A nanobody against an actinomycete carrier domain

The surface this nanobody covers is mostly helical, a patch of leucine, isoleucine and valine side chains with acidic residues in and around it. It belongs to our target, a carrier domain-containing protein from Actinomycetes. Every structure and outcome here is a computed prediction, untested by experiment.

The target sequence: MSSVQNRFFGLLANKIGIETAALVPDATLESLDLDSLLLIELSVAVEKEFGVVVDETELSVERTLGDVLATLDEKLAVQA

The starting nanobody: QVQLQESGGGLVQAGGSLRLSCAASGSISSDAPFGWYRQAPGKEREFVAAISYSGRTLYADSVKGRFTISRDNAKNTVYLQMNSLKPEDTAVYYCAVRPGPSSARKYWGQGTQVTVSS

Modelled complex:
């Protein structure tokens, strides 16, 4: 399990309050009840934790956590 | 406990401007995001704008370029500057906040009416 995934899921559990059991790669953001306020909060938390911006248009509710992780990994690779 | 009080609504002619305020009180973390939503008669409540503590913003497509959300963190107050108003902007506008990290609960104000006449 990558440290990026562990840190990202940690943000969802600790900053957003999603139950750890619900944090699976196939879960959609919609299934986790992430509304626009939570999505902007998540975007800020990701920027603070990882130093990259995953904006709200990249966090659409039909995307899965795995999709968002892939976007995050991509941005971190470019930053390096 | 969190309380939100909107103000600044009213009647305005198309093309006009209004500035809404939302004063928040109670146990609200410094990281709390705020948003504005609106509900027109017979329609579902829809997202208008959101702002993070750090000033990052998100807007609905229908209001981009016309509305500006801002916040004063020292006063726990959020503003919505509405310019170039159109009759379709007529709605009750609600302020919302998620007051703490990990909070699943979103708190709503009682709403302020904005009416845009042609």
């Amino acid at each position: 399990m990558s440290s990026v995934q562990n840190r990202f899921f940690g943000l969802l559990a600790n900053k957003i309050g999603i139950e750890t059991a619900a944090l699976v790669p196939d879960a959609t953001l919609e299934s986790l009840d992430l509304d626009s306020l939570l999505l902007i909060e998540l975007s800020v938390a990701v920027e603070k934790e990882f130093g990259v911006v995953v904006d709200e248009t990249e966090l659409s509710v039909e995307r899965t956590l795995g999709d968002v992780l892939a976007t995050l990994d991509e941005k971190l690779a470019v930053q390096a | 406990q969190v309380q939100l009080q909107e103000s600044g609504g009213g009647l305005v002619q198309a093309g006009g401007s209004l500035r809404l305020s939302c004063a928040a009180s109670g146990s609200i973390s410094s990281d709390a995001p705020f948003g504005w939503y609106r509900q027109a008669p017979g329609k579902e409540r829809e997202f208008v704008a959101a702002i993070s503590y750090s000033g990052r913003t998100l807007y609905a497509d229908s209001v981009k370029g016309r509305f500006t959300i801002s916040r004063d963190n020292a006063k726990n107050t959020v503003y919505l500057q509405m310019n170039s108003l159109k009759p379709e902007d007529t709605a009750v506008y609600y302020c919302a906040v998620r007051p703490g990290p990990s909070s699943a609960r979103k708190y709503w104000g009682q709403g302020t009416q904005v009416t845009v006449s042609s």

Numbering runs sequentially along each chain, without an antibody scheme. At the start, the binder's Pro33, Ala50, Ser52 and Arg98 cover the target's Leu37, Leu38 and Ile40, while binder Arg56 and Lys106 form salt bridges to target Glu47 and Asp35. All changes are in the binder, and each mutant is made from and compared with the baseline, the best design so far.

We begin with Ser52→Ala in CDR2 and Arg98→Phe, Ser102→Gly and Lys106→Pro in CDR3. Predicted binding is weaker. The model cannot place this mutant reliably, so we can only reason from the old contacts. Proline cannot keep the salt bridge to the target's Asp35 and also constrains the backbone, though any of the changes could contribute.

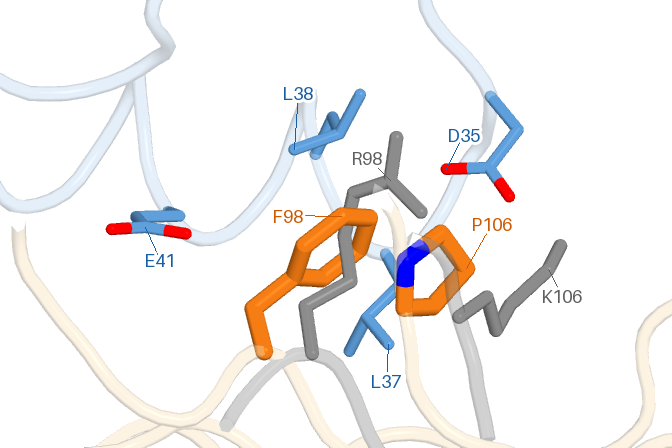
Arg98→Phe and Lys106→Pro near target Asp35, Leu37 and Leu38, with old side chains gray, new ones orange and target residues blue. In every panel, a dashed line is a polar contact in that particular model; only those that persist from model to model count as bonds in the text.

With Thr57→Ser, Val97→Thr, Pro101→Leu and Ser103→Gly, predicted binding is about the same. The new leucine rests against the target's Lys15, which proline only grazed. The other positions have little or no contact before or after, which may be why they tolerate these modest changes.

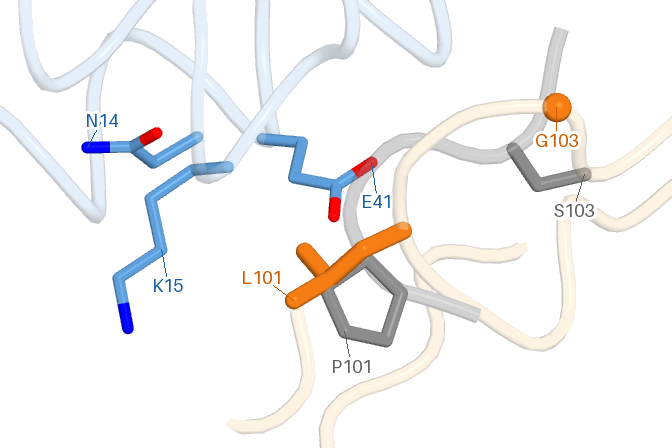
Pro101→Leu and Ser103→Gly, with target Asn14, Lys15 and Glu41.

Next come Pro33→Arg in CDR1 and Thr57→Met, and predicted binding weakens. Pro33 sits against the target's Leu37 and Glu41, whereas Thr57 is peripheral. Arginine might seem a good partner for the glutamate, but no dependable complex emerges, perhaps because a long, charged chain fits poorly where a compact ring lay.

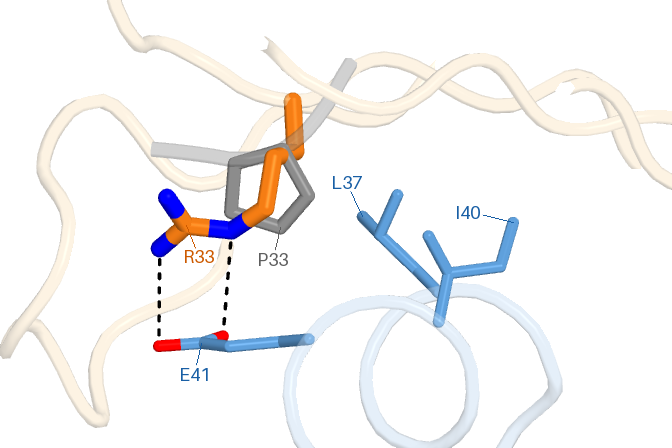
Pro33→Arg beside target Leu37, Ile40 and Glu41.

Pairing Ser52→Ile with Lys106→Asn also gives weaker predicted binding, and the binder's placement is uncertain. Isoleucine may be too bulky where serine met the target's Ile40. Asparagine, meanwhile, lacks the charge and reach that let lysine pair with Asp35 and lie against Leu37.

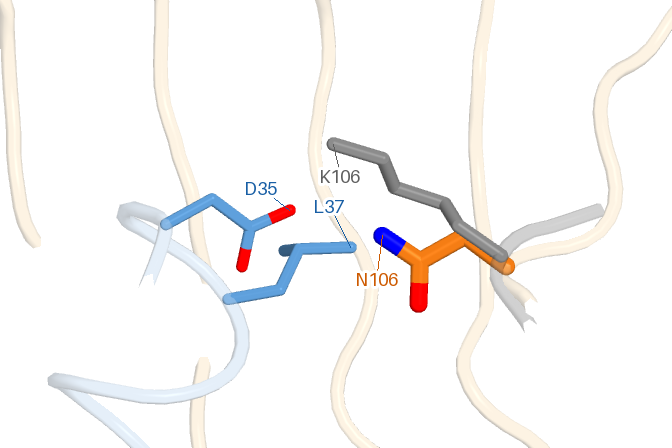
Lys106→Asn near target Asp35 and Leu37, with the mutant laid onto the earlier pose.

Now take Ser52→Ala, Tyr53→Ser, Leu58→Asn and Ser102→Tyr. Predicted binding is stronger, and this becomes the baseline. Tyr53 had no steady contact, but serine hydrogen-bonds to the target's Glu41 through both backbone and side chain. Tyr102 trades serine's hydrogen bond to the Asn14 backbone for one to the Glu41 backbone, and spreads over Lys15, Ile16, Leu38 and Glu41. Ala52 stays on Ile40, and Asn58 keeps Glu56 while letting go of Ser36. The new bonds and broader packing plausibly explain the gain, though no change is tested alone.

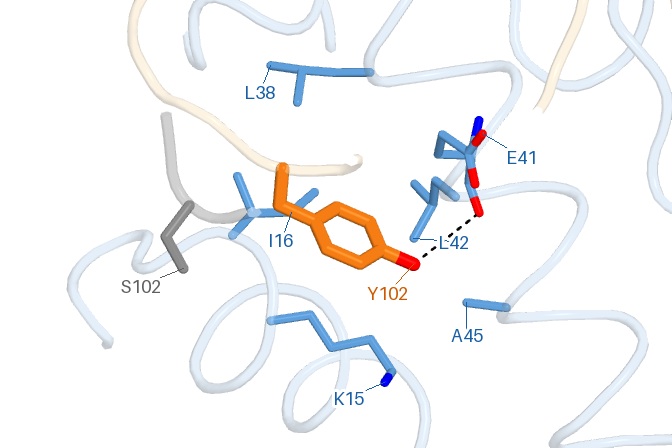
Ser102→Tyr among target Lys15, Ile16, Leu38 and Glu41, with the old binder laid onto the new pose.

On this baseline, Ile51→Asp, Ser54→Arg and Ala96→Val make predicted binding much weaker, leaving no trustworthy pose. Ser54 lay against the target's Val44, where arginine adds considerable bulk. The other two hardly reach the target, but position 51 usually faces a nanobody's core, so an aspartate there may unsettle the fold.

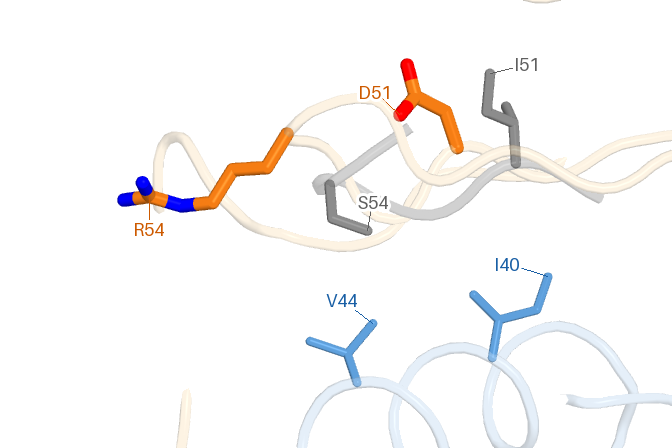
Ser54→Arg and Ile51→Asp, with target Ile40 and Val44.

Ser54→Asp with Arg98→Tyr leaves predicted binding essentially unchanged. Asp54 still touches the target's Val44. Tyr98 replaces the salt bridge that arginine now makes to Asp35 with a hydrogen bond, and still covers Leu37 and Leu38. Binder Tyr37 and Ala50 gain contact with Leu37, but Pro101 and Tyr102 lose some packing, and binder Asp31 nears the like-charged Glu41. These effects may cancel, and we keep the baseline.

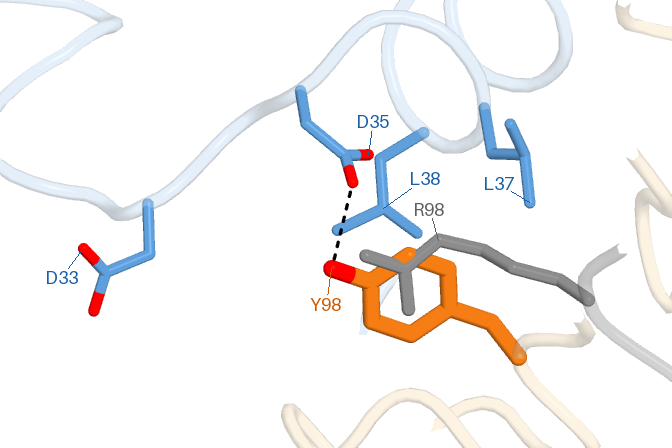
Arg98→Tyr beside target Asp35, Leu37 and Leu38.

What about Ala50→Glu alone? Predicted binding is far weaker, and the model finds no convincing placement. Alanine's methyl group sits against the target's Ile40, so glutamate probably crowds that spot and forces a charge onto a nonpolar surface.

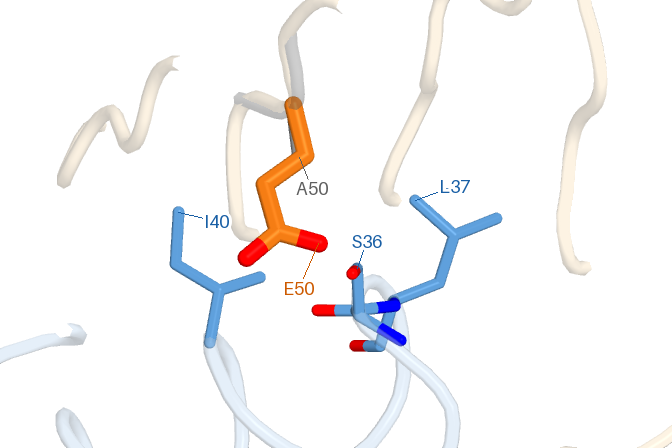
Ala50→Glu near target Ser36, Leu37 and Ile40, with the mutant laid onto the earlier pose.

The mutant with Ala50→Trp and Thr57→Gly is likewise predicted to bind much more weakly, with no settled pose. Tryptophan is hydrophobic, so together with the glutamate result this suggests a shortage of room beside the target's Ile40. Glycine could also loosen CDR2.

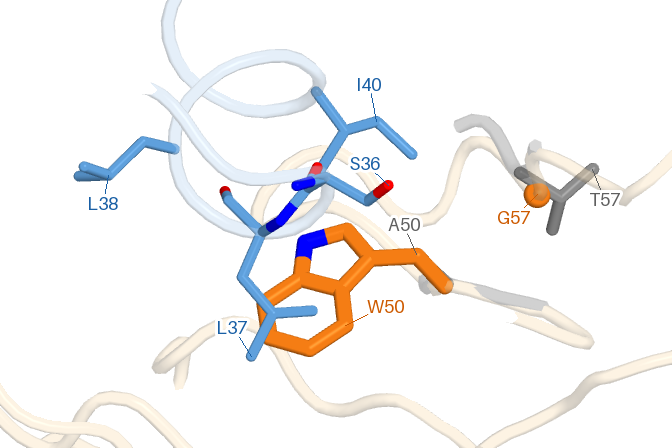
Ala50→Trp and Thr57→Gly, laid onto the earlier pose, with target Ser36, Leu37 and Ile40.

Combining Gly35→Arg, Ile51→Phe and Ser103→Arg greatly weakens predicted binding. The original residues only brush the target's Leu37, Ile40 and Leu38, respectively. Each replacement is larger, so crowding is possible, but without a reliable complex the contacts cannot tell us.

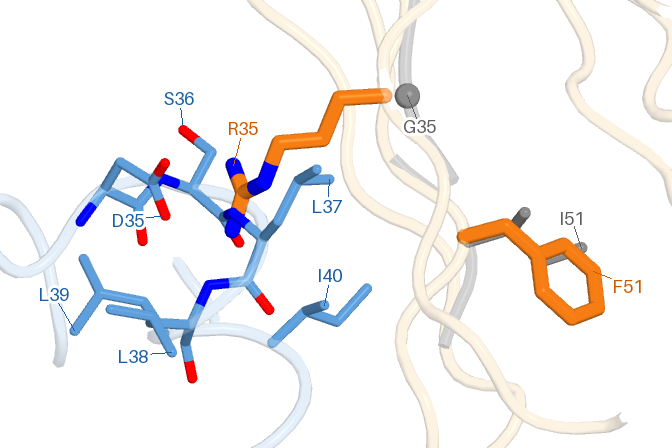
Gly35→Arg and Ile51→Phe, laid onto the earlier pose, with target Asp35 through Ile40.

For Gly35→His, Arg56→Glu and Tyr59→Arg, predicted binding is again much weaker, and the pose is unresolved. Arg56 lay across the target's Ile40 and Val44, hydrogen-bonded to Ser43 and paired with Glu47. Reversing its charge would turn that attraction into repulsion. It is the natural suspect, although histidine also adds bulk near Leu37.

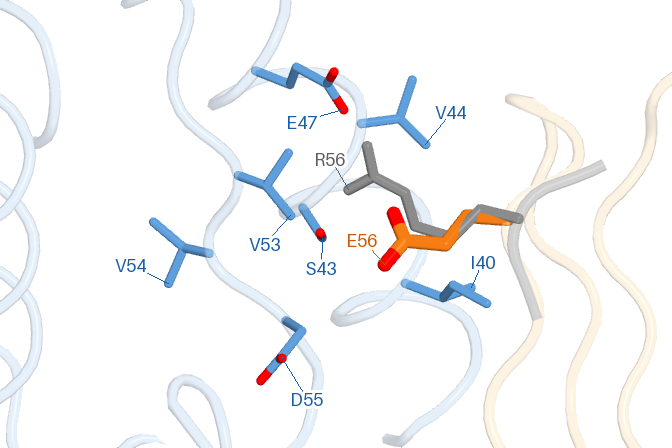
Arg56→Glu near target Ile40, Ser43, Val44 and Glu47, with the mutant laid onto the earlier pose.

We turn to Ser54→Asn and Pro101→Ala. Predicted binding strengthens, and both changes carry forward. The two positions keep their partners, the target's Val44 and Glu41, and binder Asn58 picks up Ile40. Removing proline may let CDR3 settle differently, but the contacts explain little of the gain.

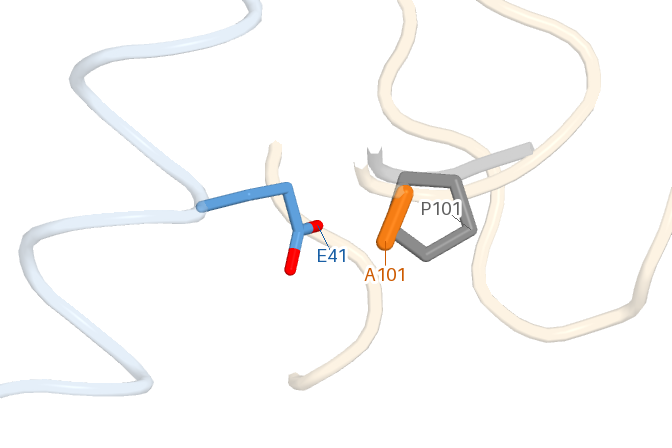
Pro101→Ala beside target Glu41.

Asn54→Asp, Arg98→Tyr and Gly100→Asp give stronger predicted binding and a new baseline. Tyr98 again hydrogen-bonds to the target's Asp35 and covers Leu37 and Leu38, while binder Tyr37 and Ala50 close in on Leu37. Asp54 stays on Val44, and Asp100 has no steady partner. There are costs: binder Asp31 approaches Glu41, Arg56 loses its bond to the Ser43 backbone, and Asn58 and Ala101 lose packing. Asp54 and Tyr98 brought no gain earlier, so the difference presumably involves Asp100 or Ala101, perhaps through the loop's shape.

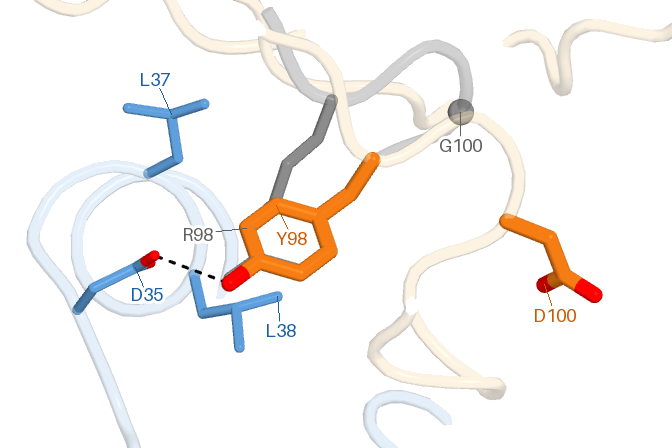
Arg98→Tyr and Gly100→Asp, with target Asp35, Leu37 and Leu38.

With Arg56→Ser and Tyr98→Arg, predicted binding becomes far weaker and no credible pose remains. Arginine at 98 served in earlier baselines, so suspicion falls mainly on position 56. Serine is too short to span the target's Ile40 and Val44 and cannot form the salt bridge to Glu47.

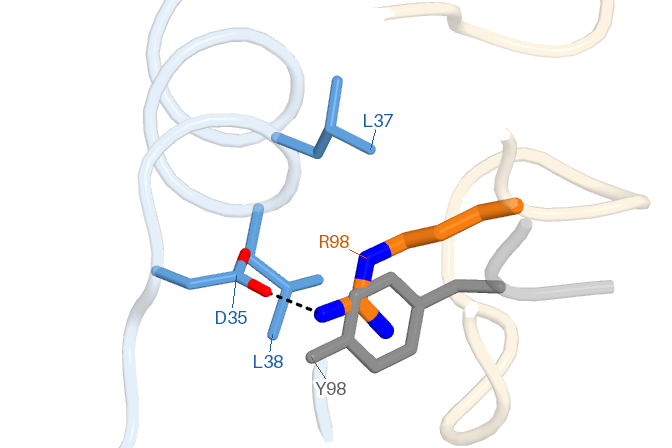
Tyr98→Arg beside target Asp35, Leu37 and Leu38.

The single change Ala101→Ile makes predicted binding stronger, and we keep it. Alanine only skimmed the target's Lys15, Ile16 and Leu38, whereas isoleucine packs against Leu38 and Glu41. Here the credit belongs to one residue, whose branched, nonpolar side chain appears to fill space that alanine left open.

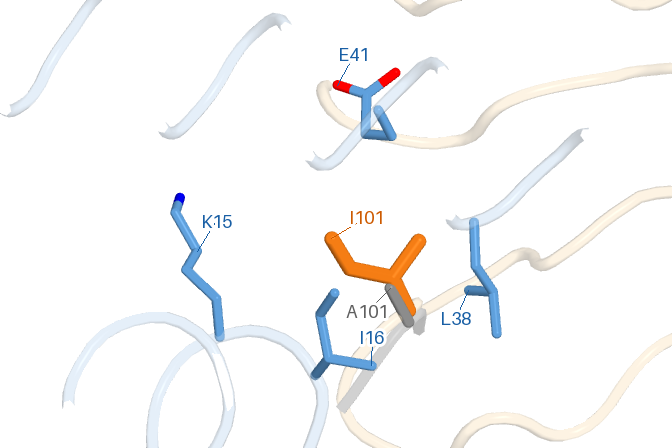
Ala101→Ile among target Lys15, Ile16, Leu38 and Glu41.

Consider Asp54→Phe, Arg56→Phe, Tyr98→Glu and Lys106→Glu together. Much weaker binding is predicted, with no reliable placement. The changes remove the positive partners of the target's Glu47 and Asp35 and put two negative charges near Asp35. Any packing the phenylalanines might offer on Val44 apparently cannot compensate.

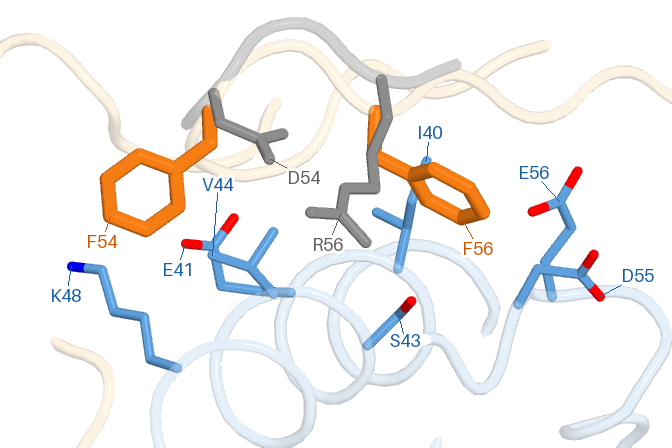
Arg56→Phe and Asp54→Phe, laid onto the earlier pose, with target Ile40, Ser43 and Val44.

Phe34→His, Val97→Lys, Tyr98→Asp and Tyr102→Arg also leave predicted binding far weaker, and the binder without a clear position. In the baseline, Tyr102 now lies along the target's Asn14, Lys15 and Gly17, with a backbone-to-backbone hydrogen bond to Lys15. Arginine could repel that lysine, just as Asp98 could repel Asp35. Phe34 and Val97 scarcely touch the target but may support the loops.

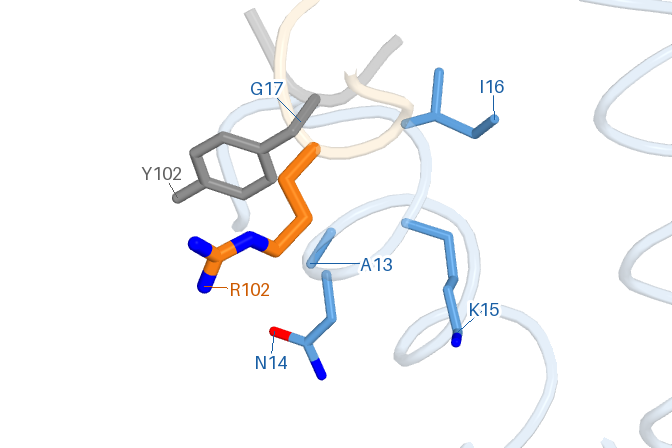
Tyr102→Arg beside target Asn14, Lys15 and Gly17.

Ile101→Leu with Lys106→His yields weaker predicted binding. Leucine keeps the target's Glu41 but shifts from Leu38 to Lys15, the residue it also met earlier. Histidine, shorter than lysine and mostly uncharged, barely reaches Asp35, and the salt bridge is gone. Either loss could account for the result.

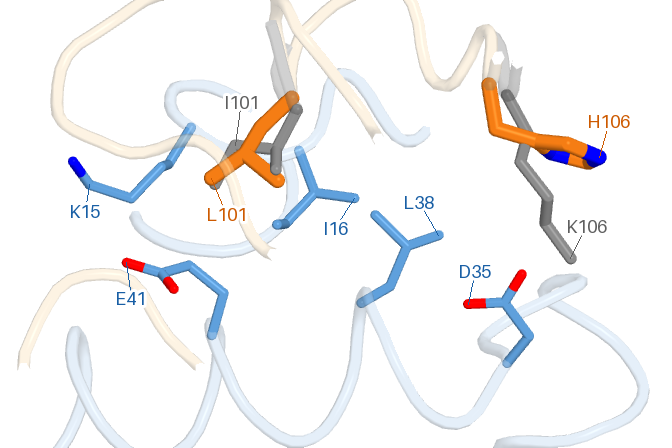
Ile101→Leu and Lys106→His, with target Lys15, Asp35, Leu38 and Glu41.

The best design overall is therefore the Ala101→Ile mutant. Relative to the start, it carries Ser52→Ala, Tyr53→Ser, Ser54→Asp, Leu58→Asn, Arg98→Tyr, Gly100→Asp, Pro101→Ile and Ser102→Tyr. Its predicted binding is far stronger than the start's, and its interface is modelled with confidence, including a salt bridge from binder Asp31 to target Lys15.

Its sequence: QVQLQESGGGLVQAGGSLRLSCAASGSISSDAPFGWYRQAPGKEREFVAAIASDGRTNYADSVKGRFTISRDNAKNTVYLQMNSLKPEDTAVYYCAVYPDIYSARKYWGQGTQVTVSS

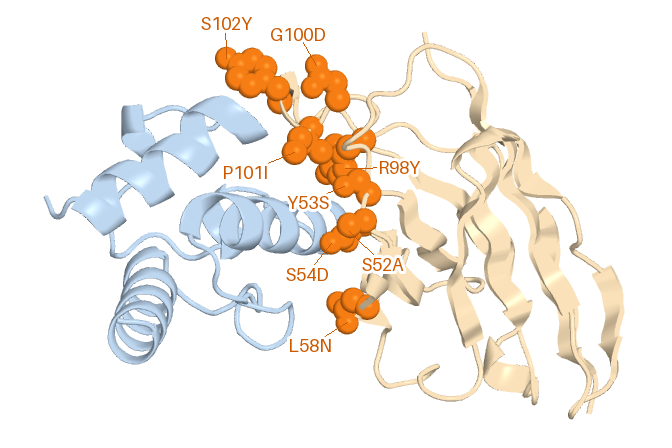
The whole final complex, with the target pale blue, the binder pale orange and side chains that differ from the start as orange spheres.

So what does this target want? The predictions favor close, nonpolar cover for its Leu37, Leu38 and Ile40: compact residues at binder positions 33, 50 and 52, tyrosine at 98 and isoleucine at 101. Around that center they favor serine at 53 to hydrogen-bond with the target's Glu41, a small polar residue at 54 against Val44, and tyrosine at 102 along Asn14 to Gly17. At the edges, they favor keeping binder Arg56 and Lys106 to meet target Glu47 and Asp35. Every mutant replacing either one is predicted to bind more weakly, though always with other changes present.

The predictions argue against bulk or charge at binder position 50 and, less directly, against large residues at 35, disturbing Ile51, and acidic side chains facing the target's Asp35 or Glu47.